The target is protein FAM136A from Hymenoptera.

Target sequence: MEEQRKRVEDHMTKMVEEIDKMYLRKMQRDMHKCAAQCCENESYSIQKVHTCVENCSSSLNKAQQYVQGEFERIQNRLQRCIMECNDNIKDKMGPNPTQIEVDRYSEEFEKCATKCVDSYCELLPSLEKTMKKVLSKNEFS

Starting minibinder sequence: MKKSKLEKFEEKRREFFRLDREFKRAAKKWPEADKAGASVAVGQALFLREVKIFKAIIKVILS

A model of the two together, with the target as the first chain:
């Protein structure tokens, strides 16, 4: 349980860091280079420079929205799974559970919730592969 | 004083639902900030906040 928990947390951390290092940070570097070029054009009015600089962030902004949307989708799936566990236990427990019933339902909830997390962890490699594929196509530029 | 099994069970459930609400609140802030013209840096900060909350949820469930 403790080793499995640590592996899940480590996998999520590595995935977020890898997507940043491989894609998002590179786009951020490109955004800053773009902005510097906007400022070097001496023929631009003040307004043109500001518009030019604002346009430099479009690719990174869209890529961030995509990554955030994918994490939110997976989180919502996990939340619904846990909600189902909670609702099923509440339906069984009734208004005045004995100590034995509380212990049993607590164990049932933990098993159900752990199964939810296991299912979520099985999705992480597929999610990572899909995000890398989308981000590598550079469709945000 | 040691917490009873009932108190530990209810604490875990309460913390999960608290963190879930916090995650949903953070997730709503990014589209609203983006629509209002917030910088990319604001978006990055909100995303990292969501990741932090997400990891906390996993930790609570598997504790």
């Amino acid at each position: 349980m403790e080793e499995q928990r640590k592996r899940v947390e480590d996998h999520m951390t590595k995935m977020v860091e890898e997507i940043d290092k491989m894609y998002l940070r590179k786009m951020q570097r490109d955004m800053h280079k773009c902005a510097a070029q906007c400022c070097e054009n001496e023929s631009y009015s003040i307004q043109k420079v500001h518009t030019c600089v604002e346009n430099c962030s479009s690719s990174l902004n869209k890529a961030q929205q995509y990554v955030q949307g994918e994490f939110e989708r997976i989180q919502n799936r996990l939340q619904r799974c846990i909600m189902e566990c909670n609702d099923n236990i509440k339906d069984k427990m009734g208004p005045n559970p004995t100590q034995i019933e509380v212990d049993r339902y607590s164990e049932e909830f933990e098993k159900c919730a752990t199964k939810c997390v296991d299912s979520y962890c099985e999705l992480l490699p597929s999610l990572e592969k899909t995000m890398k594929k989308v981000l590598s196509k550079n469709e945000f530029s | 004083m040691k917490k009873s099994k009932l108190e530990k069970f209810e604490e875990k459930r309460r913390e999960f639902f608290r963190l879930d609400r916090e995650f949903k609140r953070a997730a709503k802030k990014w589209p609203e900030a983006d629509k209002a013209g917030a910088s990319v840096a604001v978006g990055q900060a909100l995303f990292l906040r969501e990741v932090k909350i997400f990891k906390a949820i996993i930790k609570v469930i598997l504790s």

All structures and effects on binding described here are computed, not measured.

Problem: In the binder's first helix, Phe16 rests against target Gln79 and Ile82, and Phe17 against target Met83 and Asn86. What does Phe16→Gln/Phe17→Tyr do?

Solution: The mutant ranks far lower than the start, which is retained. It cannot be placed reliably on the target, so its contacts are unknown. Added polarity probably suits the greasy Ile82 and Met83 poorly, though neither mutation can be blamed alone.

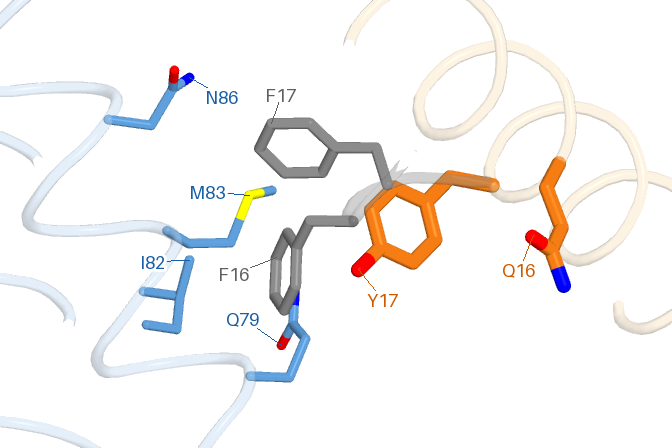
Phe16→Gln/Phe17→Tyr laid onto the starting pose near target Gln79, Ile82, Met83 and Asn86, with old side chains gray, new ones orange and target residues blue. Only one of the repeated predictions is pictured each time, with dashes for its possible hydrogen bonds; the discussion ignores those that don't recur across predictions.

Problem: Binder Ile61, in the second helix, touches target Ile82, Ala113 and Val117. How does Ile61→Val fare?

Solution: Predicted affinity is about the same, and Ile61 stays. Valine reaches the same hydrophobic partners, so the missing carbon seems to matter little.

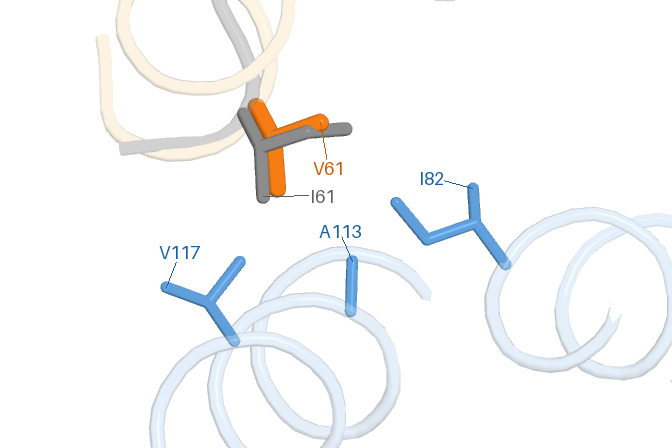
Ile61→Val beside target Ile82, Ala113 and Val117.

Problem: Binder Phe9, in the first helix, lies against target Ser106 and Phe109. What follows from Phe9→Tyr?

Solution: The mutant is expected to be a stronger binder and becomes the best design so far. The ring keeps its contact with Phe109, and the tyrosine hydrogen-bonds to target Asn86, which likely explains the gain in this setting.

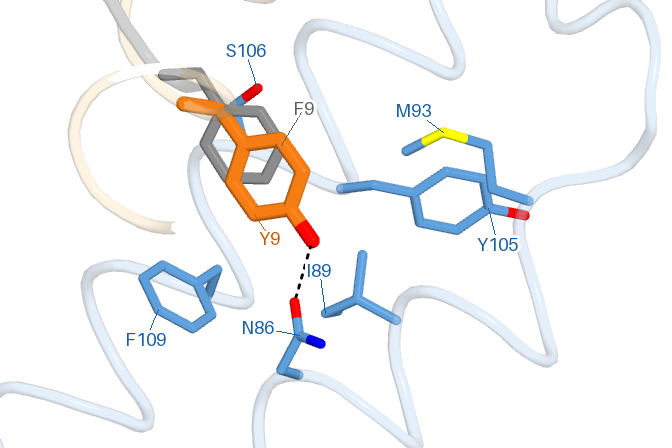
Phe9→Tyr with target Asn86, Ser106 and Phe109.

Problem: Pro31, in the binder's first helix, has no lasting contact with the target. What is the effect of Pro31→Lys?

Solution: Predicted affinity is far higher, and the mutation is carried forward. Lys31 forms a salt bridge with target Glu72, which no longer sits close to the like charge of binder Glu50. Giving Glu72 a polar partner probably helps, as may removing a proline, which disrupts helical hydrogen bonding.

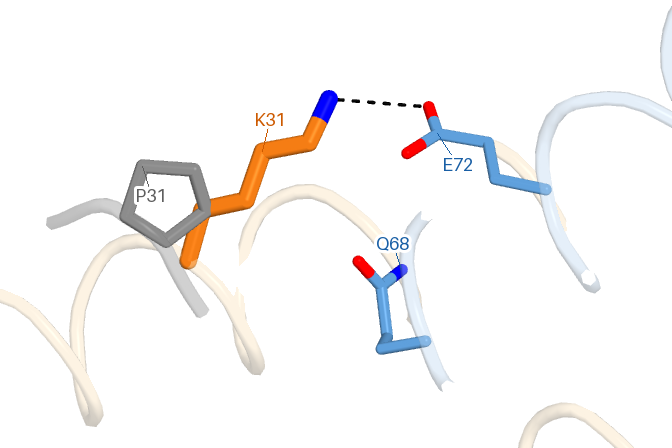
Pro31→Lys near target Gln68 and Glu72.

Problem: Binder Asp20, midway along the first helix, hydrogen-bonds to target Gln75 and leans on Gln79. Where does Asp20→Tyr rank?

Solution: It ranks far lower than the best design so far, so Asp20 remains. Tyrosine loses the hydrogen bond and only grazes Gln79, while binder Phe17 parts from target Met83. A bulky ring apparently fits this polar spot badly and disturbs nearby packing.

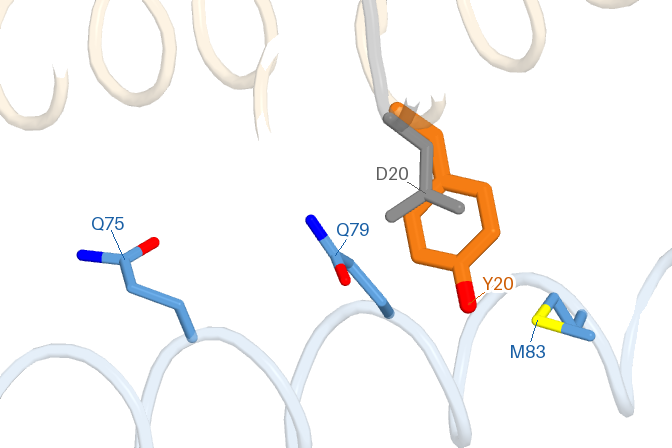
Asp20→Tyr among target Gln75, Gln79 and Met83.

Problem: Binder Arg13, in the first helix, hydrogen-bonds to target Asn86 but lies near the target's positive Lys90. Binder Gly43, in the second, just brushes target Gln64. What happens with Arg13→Met/Gly43→Lys?

Solution: The mutant is superior by the score, and both mutations are kept. Met13 nestles against target Ile82, Asn86 and Phe109, and Lys43 hydrogen-bonds to target Asn61 and Gln64. Relief of charge repulsion, nonpolar packing and the new hydrogen bonds could all contribute, but their shares cannot be separated.

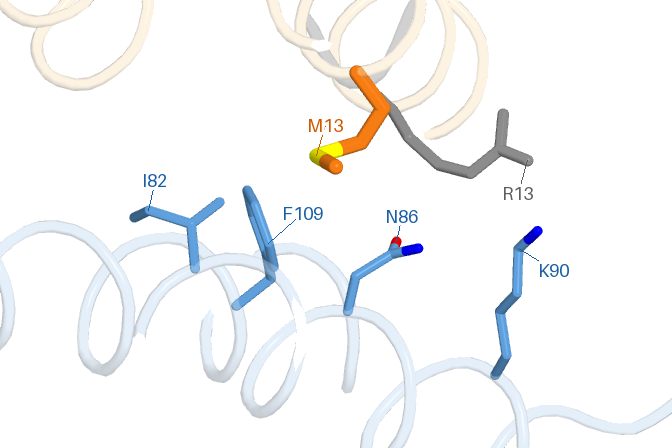
Arg13→Met with target Ile82, Asn86, Lys90 and Phe109.

Problem: Binder Tyr9 engages target Asn86 and Phe109, while binder Ile61 meets target Leu78, Ile82, Ala113 and Val117. How does Tyr9→Phe/Ile61→Leu compare?

Solution: It ranks about level and is set aside. Phe9 loses the hydrogen bond to Asn86, and Leu61 retains only Ile82 and Val117. The hydroxyl may matter less now that binder Met13 lies against the same patch, or the leucine may offset its loss.

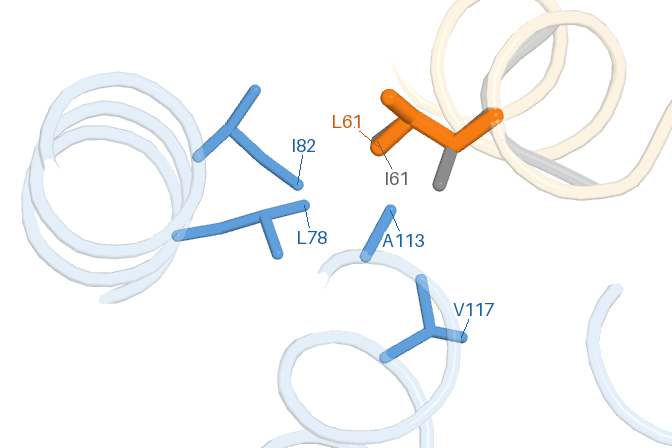
Ile61→Leu beside target Leu78, Ile82, Ala113 and Val117.

Problem: In the binder's first helix, Phe23 contacts target Phe71, Glu72 and Gln75, and Lys31 pairs with that same glutamate. What comes of Phe23→Trp/Lys31→His?

Solution: Predicted affinity hardly moves, and neither mutation is kept. Tryptophan covers the same residues, and histidine replaces the salt bridge with a hydrogen bond. Glu72 thus seems to accept more than one kind of polar partner.

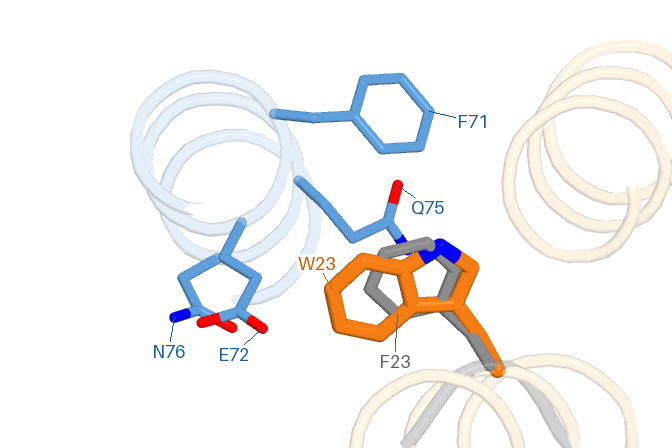
Phe23→Trp near target Phe71, Glu72 and Gln75.

Problem: Binder Glu50, in the second helix, hydrogen-bonds to target Gln68 and touches Phe71. The binder's terminal Ser63 skims target Glu110. What does Glu50→Leu/Ser63→Asp do?

Solution: The mutant is comparable by the score and is not adopted. Leu50 keeps Phe71 but gives up Gln68, and Asp63 only brushes target Arg5 and Glu110. The hydrogen bond to Gln68 appears dispensable here.

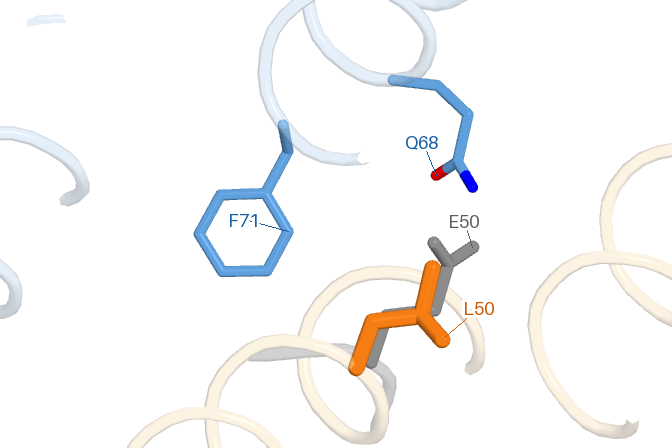
Glu50→Leu with target Gln68 and Phe71.

Problem: Near the end of the binder's second helix, Lys59 lies along target Arg5, and Leu62 touches target Gln4, Arg5 and Val117. How does Lys59→Arg/Leu62→Val fare?

Solution: It is expected to bind about as well, so the best design so far stands. Arg59 adds a salt bridge to target Glu9, while Val62 loses Gln4. A salt bridge at the edge of an interface may earn little because water competes for both charges.

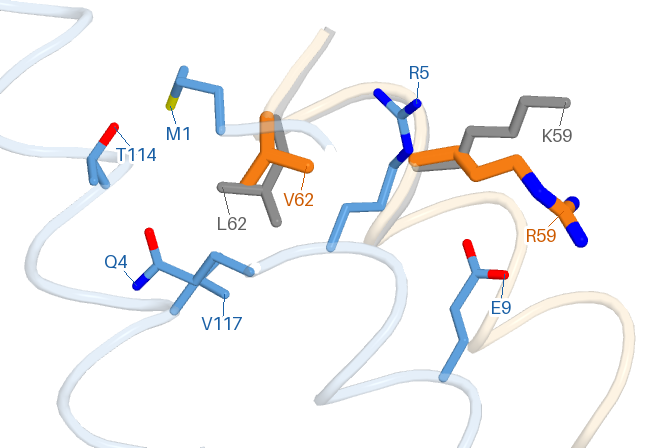
Lys59→Arg/Leu62→Val beside target Gln4, Arg5, Glu9 and Val117.

Problem: Binder Lys24, in the first helix, scarcely reaches target Gln79. What is the effect of Lys24→Met?

Solution: The ranking is essentially unchanged, and lysine stays. Methionine finds no consistent partner on the target, suggesting that this position lies outside the working interface.

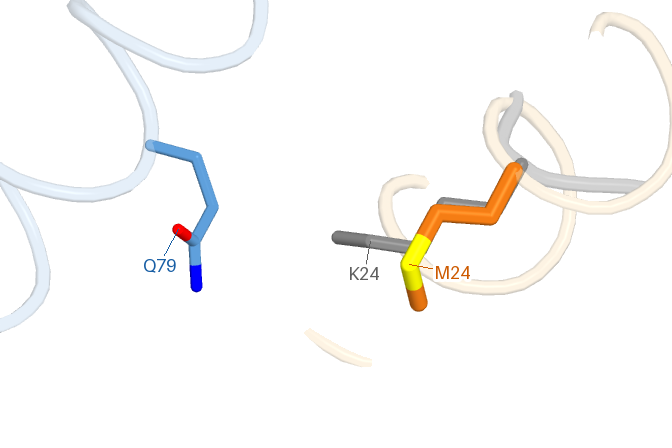
Lys24→Met near target Gln79.

Problem: Binder Leu62 sits against target Gln4, Arg5 and Val117. What happens with the smaller, more polar side chain of Leu62→Thr?

Solution: Predicted affinity is similar, and leucine is retained. Thr62 touches target Met1, Arg5 and Val117. Binder Ile58 picks up target Arg5 as binder Ile61 loses target Ala113 and Val117, so this helix end seems able to rearrange at little cost.

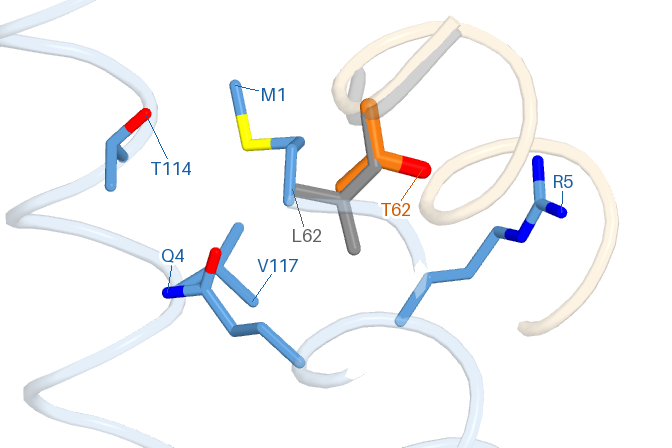
Leu62→Thr among target Met1, Gln4, Arg5 and Val117.

Problem: Binder Phe23 contacts target Phe71, Glu72 and Gln75. Binder Phe54, in the second helix, lies among target Met12, Phe71, Gln75, Leu78 and Tyr120. Where does Phe23→Arg/Phe54→Ala rank?

Solution: It ranks higher and becomes the best design so far. Arg23 keeps Gln75 and hydrogen-bonds to target Asn76, while Ala54 still touches Phe71 and Gln75. Binder Lys55 and Ile58 now reach target Met12 and Tyr120, respectively. Arginine may suit its polar surroundings better, and alanine may let its neighbours settle in, but neither mutation is tested alone.

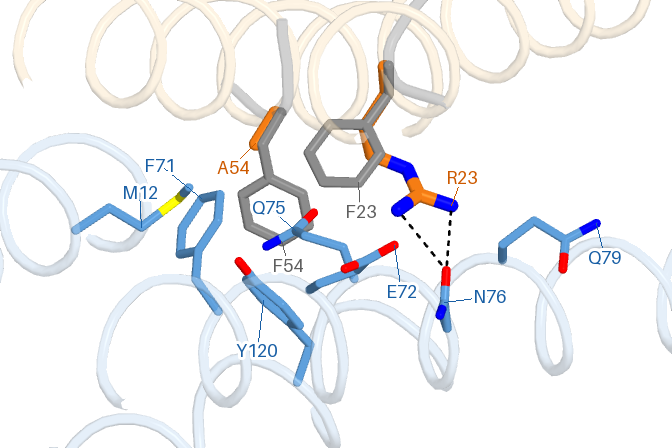
Phe23→Arg/Phe54→Ala with target Met12, Phe71, Gln75, Asn76 and Tyr120.

Problem: Binder Ala54 touches target Phe71 and Gln75, and a turn further on, binder Ile58 meets target Val8, Val117 and Tyr120. What follows from Ala54→Lys/Ile58→Asp?

Solution: The mutant is expected to be a far weaker binder and is dropped. Lys54 reaches target Met12 and hydrogen-bonds to Tyr120, but Asp58 keeps only Val8, and binder Lys55 loses target Glu9 and Met12. The likely cost is placing charges on a largely hydrophobic surface, though either mutation could dominate.

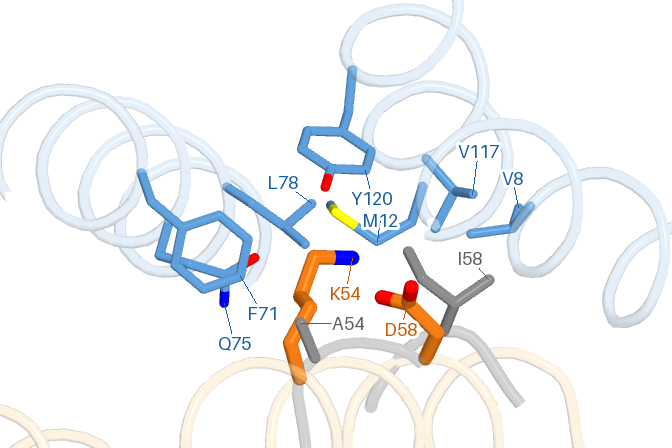
Ala54→Lys/Ile58→Asp among target Val8, Met12, Phe71, Val117 and Tyr120.

Problem: Binder Leu62 still contacts target Gln4, Arg5 and Val117. What does Leu62→Val do on its own?

Solution: By the score the two designs are about equal, so Leu62 stays. Valine trades Gln4 for target Met1, and binder Ile58 slips off Val117. As with threonine, a smaller residue seems adequate here.

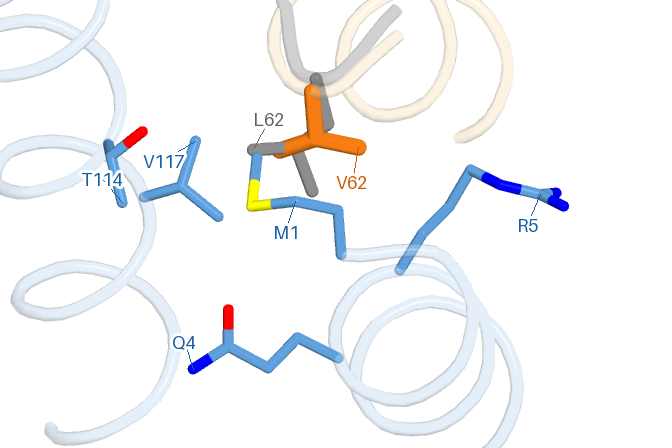
Leu62→Val beside target Met1, Gln4, Arg5 and Val117.

Problem: Binder Glu50 rests against target Gln68 and hydrogen-bonds to it. How does Glu50→Asp compare?

Solution: There is no clear change in predicted affinity, and glutamate remains. The shorter acid still hydrogen-bonds to Gln68 and touches target Phe71, so it probably does much the same job.

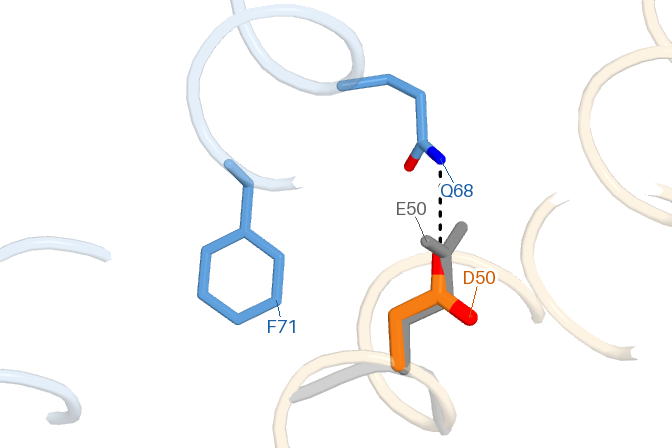
Glu50→Asp with target Gln68 and Phe71.

Problem: Binder Lys24 grazes target Gln79, and binder Val40, early in the second helix, contacts target Gln28, Met31 and Leu60. What comes of Lys24→Gln/Val40→Lys?

Solution: The mutant ranks about the same and is not carried forward. Gln24 makes no lasting contact. Lys40 forms a salt bridge with target Asp20 and lies along target Leu24, Gln28, Leu60 and Gln64. The contacts do not explain why this brings no gain.

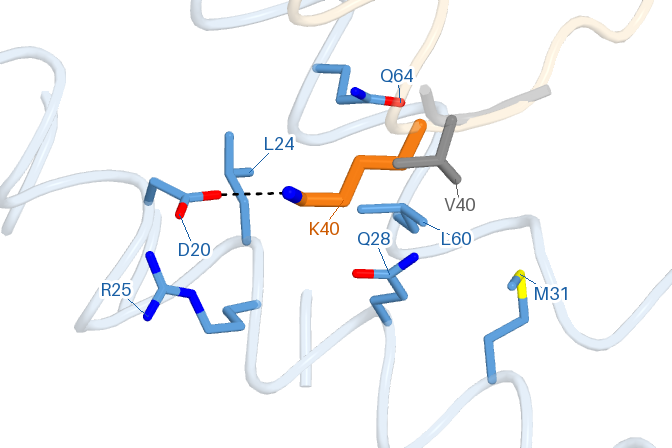
Val40→Lys near target Asp20, Leu24, Gln28, Met31 and Leu60.

Problem: Binder Lys59 runs alongside target Arg5. What is the effect of Lys59→Met?

Solution: Predicted affinity stays roughly level, and Lys59 is kept. Methionine touches target Arg5 and Glu9, which suggests that this position does not need a positive charge.

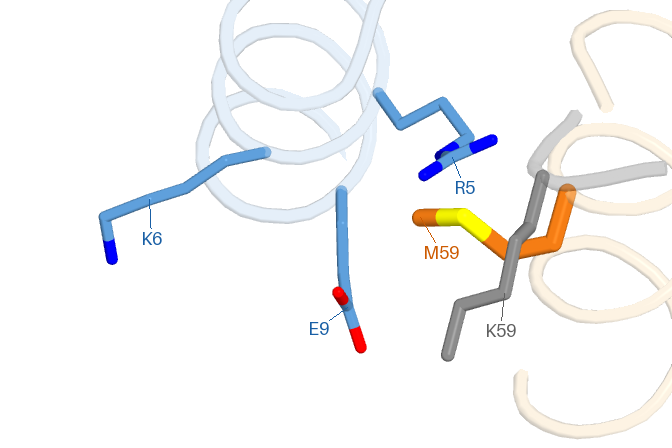
Lys59→Met beside target Arg5 and Glu9.

The best design overall carries Phe9→Tyr/Arg13→Met/Phe23→Arg/Pro31→Lys/Gly43→Lys/Phe54→Ala. It ranks far higher than the start, and its interface is predicted with confidence.

Its sequence: MKKSKLEKYEEKMREFFRLDRERKRAAKKWKEADKAGASVAVKQALFLREVKIAKAIIKVILS

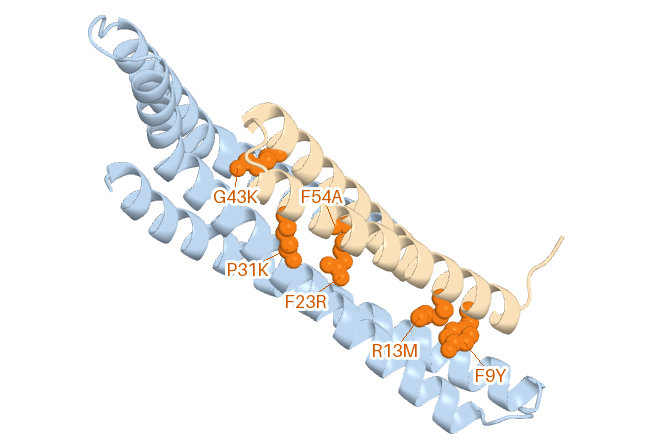
The whole final complex, with the target pale blue, the binder pale orange and side chains that differ from the start as orange spheres.

Against this target, the predictions favor nonpolar side chains over the hydrophobic patches, with polar partners for the residues around them. On the binder's first helix, Tyr9, Met13, Phe16 and Phe17 cover target Ile82, Met83 and Phe109, and the tyrosine also bonds to Asn86. On the second, binder Phe47 and Val51 meet target Val16 and Phe71, while binder Ile58 and Ile61 cover the region around target Val117. A small residue serves at binder position 54, at least together with Arg23.

The favored polar contacts join binder Lys31 to target Glu72, binder Lys43 to target Asn61 and Gln64, and binder Arg23 to target Asn76. Binder positions 24, 40, 50, 59, 62 and 63 tolerate the substitutions tried, and extra salt bridges from 40 and 59 come with no evident benefit. The predictions argue against giving the binder a proline at 31, a bulky ring at 20, more polar residues at 16 and 17 together, or charges at 54 and 58 together.